The target is threonine--tRNA ligase from Eumetazoa, or a portion of it, with the sequence: MIHRAILGSVERMLAILAENYAGKWPFWLSPFQVMVIPTGASTEDYAKEVQRIIHEHGFMVDVDTDQGTTFSKKIRKAQLAQYNFILVVGDREKQNSTVNIRTRDSKQHGERSLTELVSRLSELCESRVRNAEEVF

The starting binder is a nanobody, numbered sequentially along its chain, with the sequence: QVQLQESGGGLVQAGGSLRLSCAASGSINSGPVMGWYRQAPGKQREFVAISSRRLPTYAGSVKGRFTISRDNAKNTVYLQMNSLEPEDTAVYYCNVNQDGETYWGQGTQVTVSA

Computed backbone of the complex, before any changes:
């Protein structure tokens, strides 16, 4: 009824937006905001913790701990899937409680604390910028 | 510029509690994201908790024992630390990030004796 019509409108709107952006969503509208990728087995638990922290702050975030793919392949898959930000966590980041930030366009923003990450992602959502990956 | 001042550290026996405060002053934005980190001797600085406009988050090692809260009117965050263990011994640092800059406090020592 009215509820079903609203759901249909949301699905239709999502299809229009997906076509308009060719799957390359602006961060504030993206269903694929963040992907966390560990560099190896020793950092998988930290990658899952980072995913949980970002998720609890209200972002769409995934973690890729697939044992059957290389680190380089995980990066490429996330870029092809158009995740706005890709967070790499190696032993250095685990020890420092940081993340290393890349974008779907291969821009690198370097190592950032979790406080800075959460703060900046929140600002980018609130400001609704179209070029979040560039201005991070 | 932003200044951060931590307080509330001290010596406490295992199983005890402490409450840390971090007061922000200067050109501080409304409701900024603030965090707590700690550094034990010979170790790197590690994440403890983050406060934002959403639900707070915690490192797995302190979840259920520590609670972060804030008073936005005073630009102050608190860290209530319960069921303290000797492994919690560290200098506790507060930080804030705004306008592309990260500001750190000078830290407050927490020592948990067995």

All structures and binding outcomes described here are computed predictions rather than measurements.

For the A59V variant, the predicted strength of binding persists at about the starting level. Binder residue A59, in CDR2, only grazes target residues E49 and R52, and valine does the same. The added methyl groups apparently find little to engage beside these charged side chains. The starting design remains the template, meaning the best design so far, on which each new variant is built.

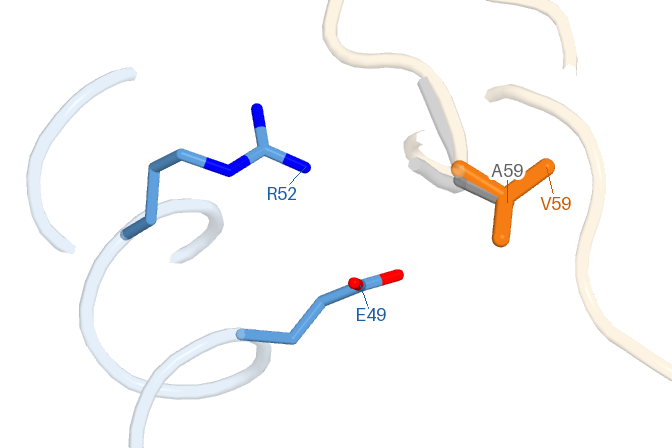
The A59V edit beside target residues E49 and R52, with the old side chain in gray, the new one in orange and the target residues in blue. The close-ups each come from a single predicted structure, whose polar contacts are dashed; some don't hold up in repeat predictions, and the text doesn't count them.

Under the R54P variant, interaction with the target is predicted to be strongly disfavoured. In the template, R54 of CDR2 lies against target H57 and hydrogen bonds to its backbone. With proline there, the binder can no longer be placed reliably on the target. Proline restricts the backbone and lacks an amide hydrogen, so it may distort the loop as well as removing the arginine contacts. The edit is discarded.

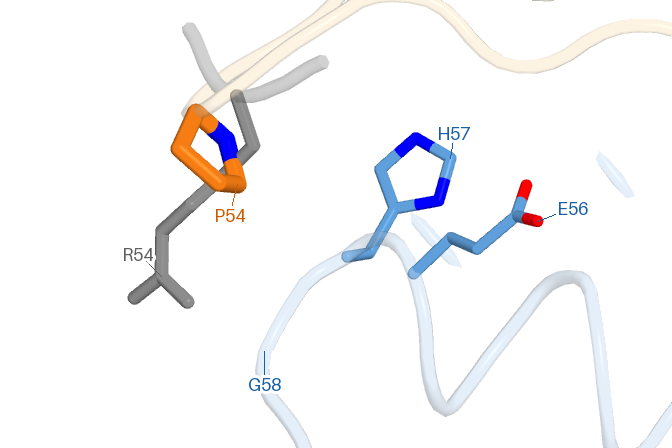
The R54P edit, with target residues E56, H57 and G58.

For the R54G variant, the computed binding affinity holds steady, and the template is unchanged. Glycine gives up the contacts with target H57, while others shift across the interface: binder V33, for example, trades packing against target V118 for T115. The arginine side chain thus seems dispensable, which points to backbone restriction as the likelier problem with proline.

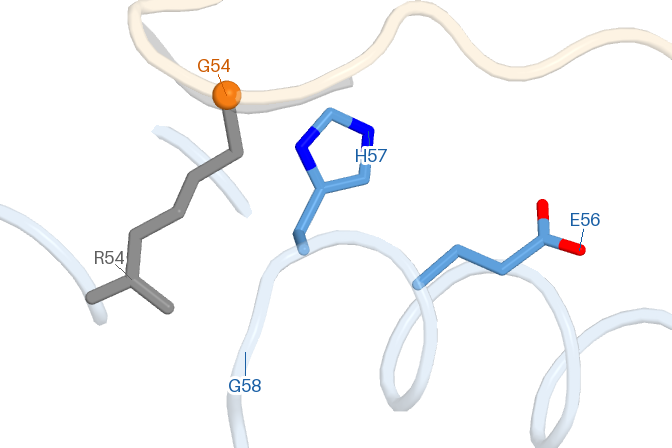
The R54G edit, with target residues E56, H57 and G58.

With P32A in place, the template is predicted to be outperformed as a binder of the target. Neither proline nor alanine at this CDR1 position makes a lasting target contact. The adjacent binder residue V33, however, gains packing against target T115, and binder N97 exchanges a hydrogen bond to target S119 for one to T115, while some packing is lost elsewhere. These mixed changes do not clearly explain the gain, although removing the proline ring may let CDR1 settle more favourably. P32A is carried forward.

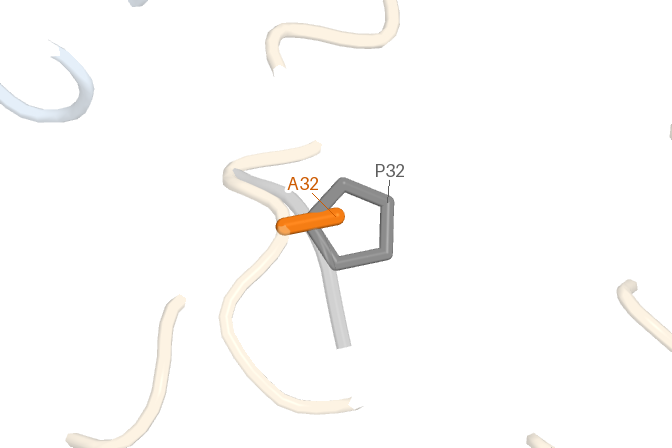
The P32A edit, with no target residue near enough to be drawn.

According to the prediction, N97V makes the binder no better or worse at holding the target. Binder N97, in CDR3, rests against target T115 and S119, hydrogen bonding to the former and, through its backbone, to the latter. Valine loses these bonds but packs across T115, E116 and S119. The backbone bond from binder D99 to target E123 also disappears. Broader packing may roughly offset the lost polar contacts, and the template keeps N97.

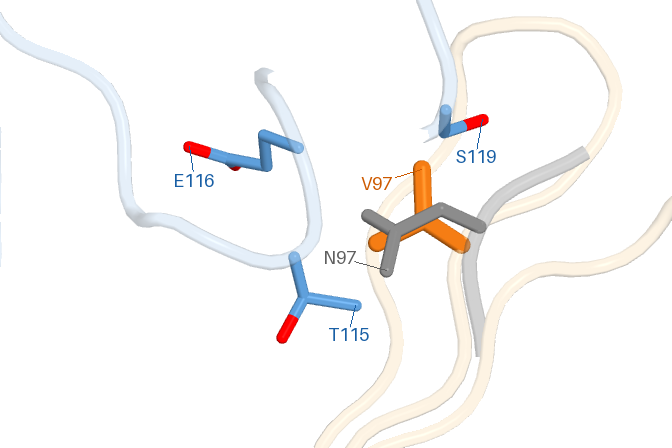
The N97V edit, with target residues T115, E116 and S119.

For the variant combining R54K, T57V and N95R, the predicted strength of binding shrinks sharply. In the template's CDR2, R54 lies against target H57, and T57 contacts target E56 and hydrogen bonds to H57. In CDR3, N95 hydrogen bonds to target T115. The variant yields no dependable bound arrangement. Valine lacks the threonine hydroxyl, and arginine may be too long for the space beside T115, but the loss cannot be assigned to any single edit. None is kept.

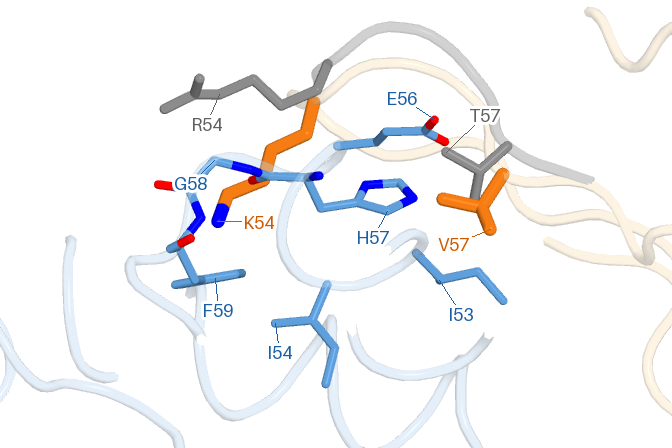
The T57V and R54K edits, with the variant laid onto the earlier design's pose, beside target residues I53, I54, E56, H57, G58 and F59.

Under the D99K variant, interaction with the target is expected to be essentially unaffected. Binder D99, in CDR3, forms a backbone hydrogen bond to target E123 while holding its own negative charge near that glutamate. Lysine preserves the bond and removes the like-charge pairing. Since no benefit follows, the repulsion is probably weak, perhaps because water screens it. The template retains D99.

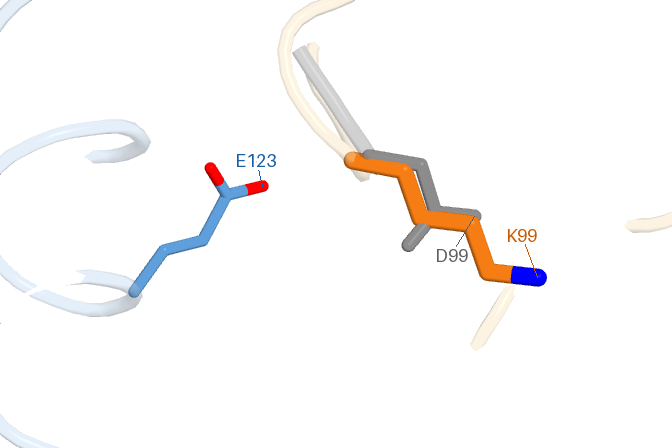
The D99K edit, with target residue E123.

For the variant carrying G35N, L55Y and N97T, the modelled binding affinity declines steeply. In the template, G35 of CDR1 only brushes target T115, and L55 of CDR2 only brushes target E56 and H57, whereas N97 is closely engaged with target T115 and S119. The variant's position on the target is uncertain. A side chain in place of glycine could crowd the region around T115, but the effects of the three edits cannot be separated. All are dropped.

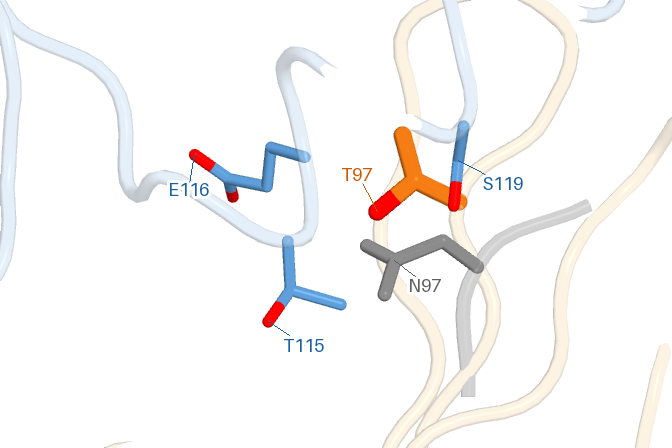
The N97T edit, with target residues T115, E116 and S119.

Once T57S is made, the template is outperformed by a wide margin in predicted binding. Binder T57 packs against target E56 and H57 and hydrogen bonds to H57. Serine keeps that bond, adds one to E56 and packs against target I53. Nearby, binder I50 shifts its packing from target L114 to V118. Serine is threonine without the branching methyl group, and the smaller side chain plausibly lets the hydroxyl sit better against this target helix. T57S joins P32A in the template.

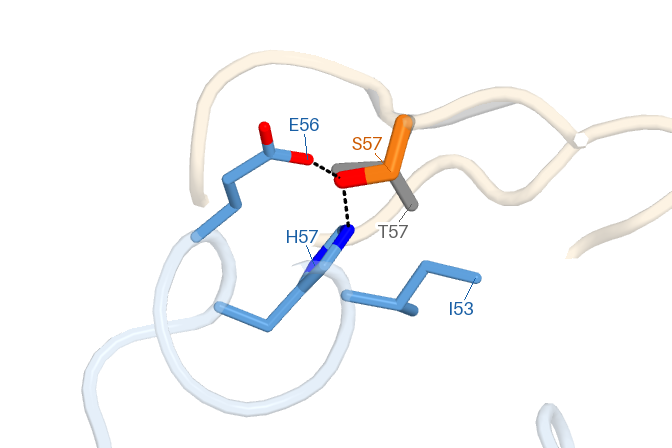
The T57S edit, with target residues I53, E56 and H57.

According to the prediction, V33Q makes the binder much worse at holding the target. Binder V33, in CDR1, nestles against T115, V118 and S119 on another target helix. With glutamine, no well-defined complex emerges. A compact nonpolar side chain seems to suit this patch, where a longer one ending in an amide may lack both room and hydrogen-bonding partners. V33 stays.

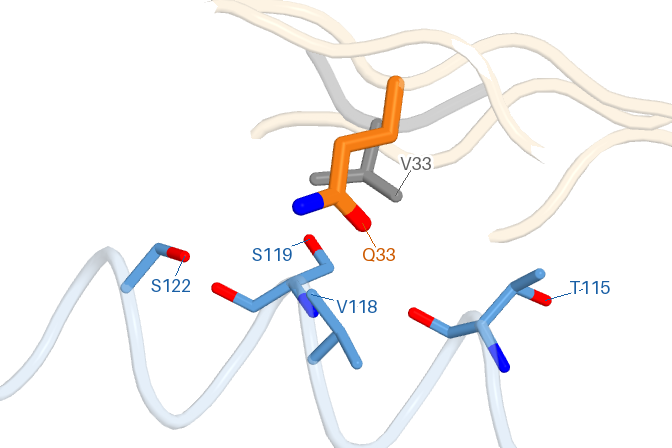
The V33Q edit, with target residues T115, V118, S119 and S122.

For the L55R variant, the computed strength of binding persists. Binder L55 makes only glancing contact with target E56 and H57, and arginine is no more engaged. Although it could in principle pair with the glutamate, no salt bridge appears, suggesting that an opposite charge in the vicinity is not enough without suitable geometry. The edit is not adopted.

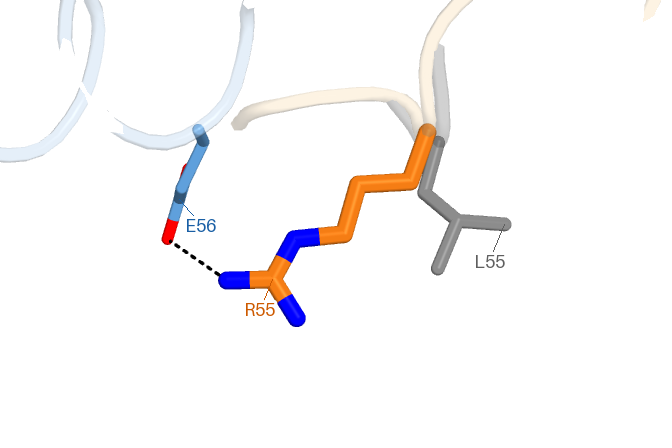
The L55R edit, with target residue E56.

Under the S57N variant, interaction with the target is expected to be heavily disfavoured. Binder S57 fits against target I53 and hydrogen bonds to E56 and H57, whereas the asparagine variant has no trustworthy placement. Asparagine can also form hydrogen bonds, so polarity alone appears insufficient. Together with the advantage of serine over threonine, this suggests a site with little spare room. The template keeps S57.

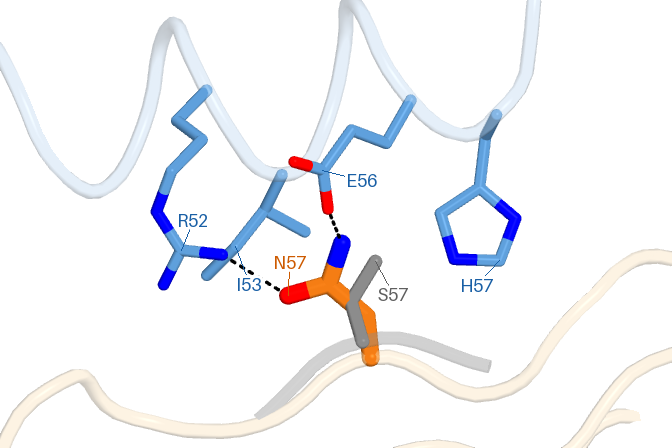
The S57N edit, with target residues R52, I53, E56 and H57.

For the variant combining P56T, Y58V and N97V, the predicted binding affinity improves. In CDR2, position 56 stays at the fringe of the interface, and V58 preserves the backbone hydrogen bond that Y58 makes to target R52. In CDR3, V97 again gives up hydrogen bonds to target T115 and S119 while packing against T115, E116 and S119. Elsewhere, binder L55 replaces R54 against target H57, binder N95 gains packing against T115, and binder Y37 loses contact with target S113. N97V alone is neutral on an earlier template, so the gain may come from the CDR2 edits or from the combination. All three are carried forward.

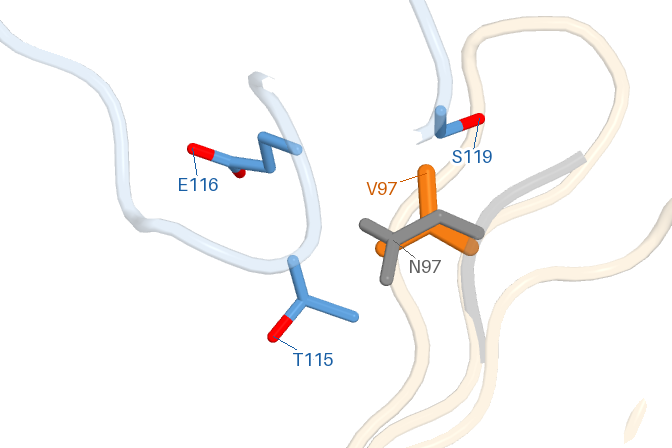
The N97V edit, with target residues T115, E116 and S119.

With S52A in place, the template is predicted to be matched as a binder of the target. Binder S52, in CDR2, hydrogen bonds to target H57, while alanine only skims H57 and V118. Binder K63 gains a salt bridge to target E56, and some packing against target V118 and T115 is lost. This hydroxyl appears either to contribute little or to be compensated for, and the template is left as it is.

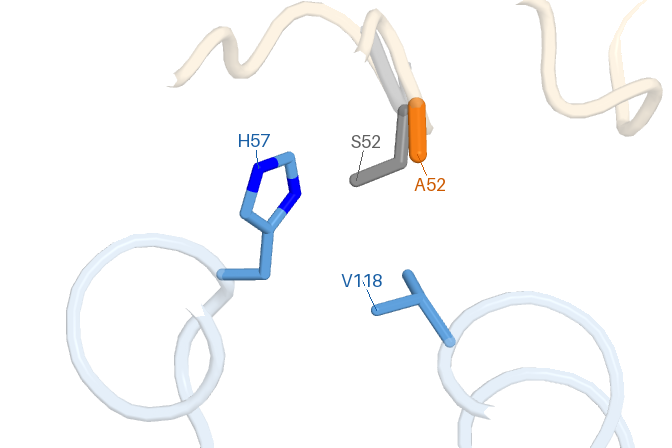
The S52A edit, with target residues H57 and V118.

According to the prediction, R53L leaves the binder about equally able to hold the target. Binder R53, in CDR2, forms a salt bridge with target E126, and leucine has no persistent target contact. Salt bridges often give little net benefit because both partners are also well solvated when apart, which may be the case here. R53 is retained.

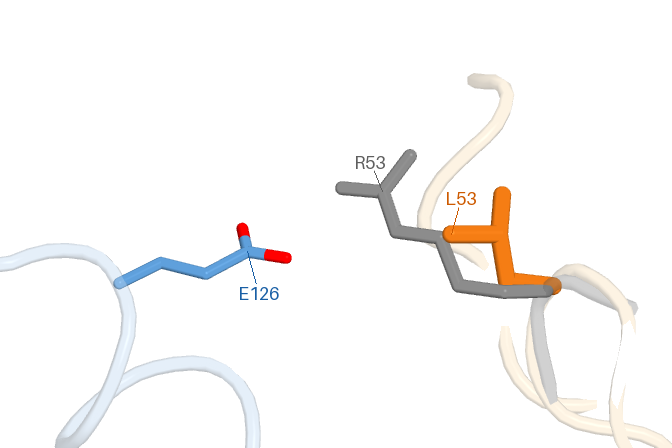
The R53L edit, with target residue E126.

For the S57D variant, the modelled strength of binding shrinks. Aspartate forms a salt bridge with target R52 and lies against E56, but loses serine's hydrogen bonds to target E56 and H57 and its packing against I53. A carboxylate cannot donate hydrogen bonds as a hydroxyl does, and it brings negative charge close to E56. These costs probably outweigh the new ion pair, and the edit is rejected.

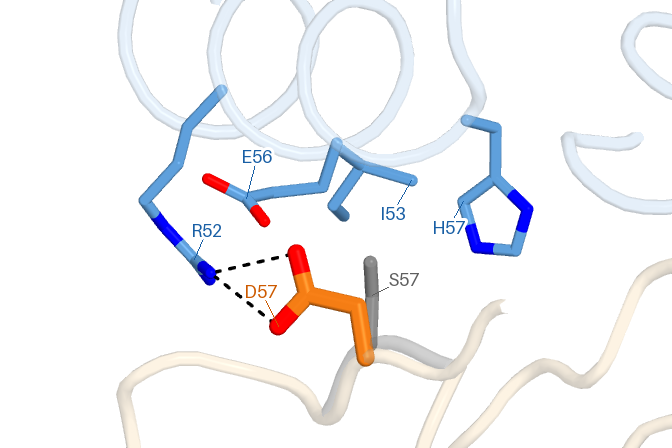
The S57D edit, with target residues R52, I53, E56 and H57.

Under the T102R variant, interaction with the target is predicted to be strongly disfavoured. Binder T102, in CDR3, hydrogen bonds to target E116. Arginine would complement that residue's charge, yet the variant cannot be positioned with any certainty. The long side chain may not fit where threonine does, or it may disturb the loop. The template keeps T102.

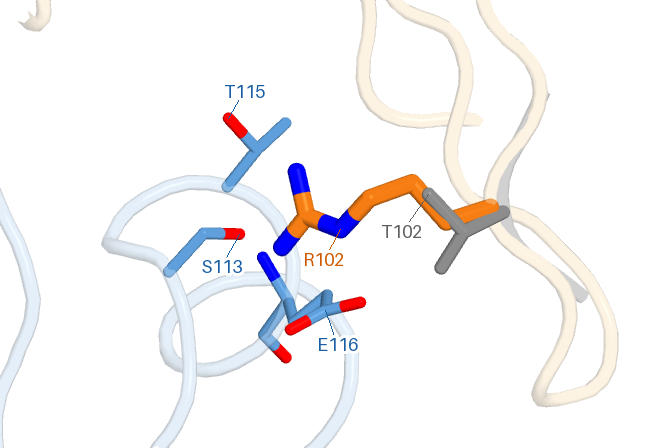
The T102R edit, with the variant laid onto the earlier design's pose, beside target residues S113, T115 and E116.

The best design overall carries P32A, P56T, T57S, Y58V and N97V. It is predicted to bind far better than the starting nanobody, and its interface is modelled with confidence. Its sequence is: QVQLQESGGGLVQAGGSLRLSCAASGSINSGAVMGWYRQAPGKQREFVAISSRRLTSVAGSVKGRFTISRDNAKNTVYLQMNSLEPEDTAVYYCNVVQDGETYWGQGTQVTVSA

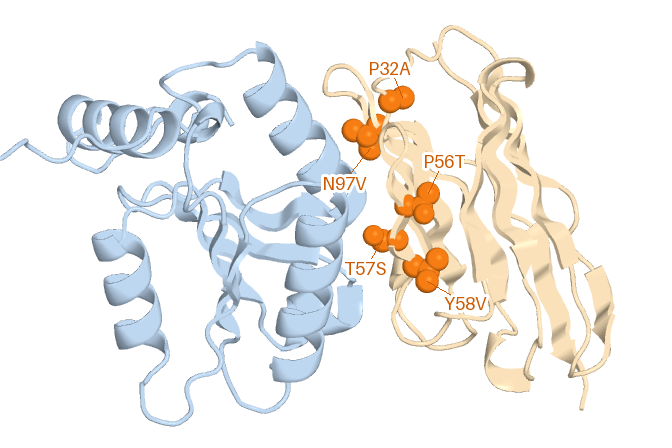
The whole final complex, with the target in pale blue, the binder in pale orange and the side chains that differ from the start as orange spheres.

Taken together, the predictions favour a binder that fits compact side chains against two target helices. At the helix bearing I53, E56 and H57, the clearest preference is for serine at binder position 57, apparently because it offers a hydroxyl with little bulk. Threonine, asparagine and aspartate all fare worse. At the helix bearing T115, E116, V118 and S119, the favoured design presents a small nonpolar residue at binder position 33 and short hydrogen-bonding residues at 95 and 102, although 95 is never varied alone. Position 97 accepts either asparagine or valine, and alanine is preferred to proline at 32, probably through an effect on the loop. Binder Y37, F47 and I50 also line the interface, contacting target residues that include I53, H57, L114 and T115, but alternatives to them are untested.

The predictions argue against longer side chains at close-fitting sites, such as glutamine at binder position 33 or arginine at 102, and against proline at 54. They are largely indifferent to the single edits tried at 52, 53, 55, 59 and 99. Matching a nearby target charge brings no predicted gain at binder positions 55, 57, 99 or 102, so this surface appears to reward close fit and well-placed hydrogen bonds more than added charge.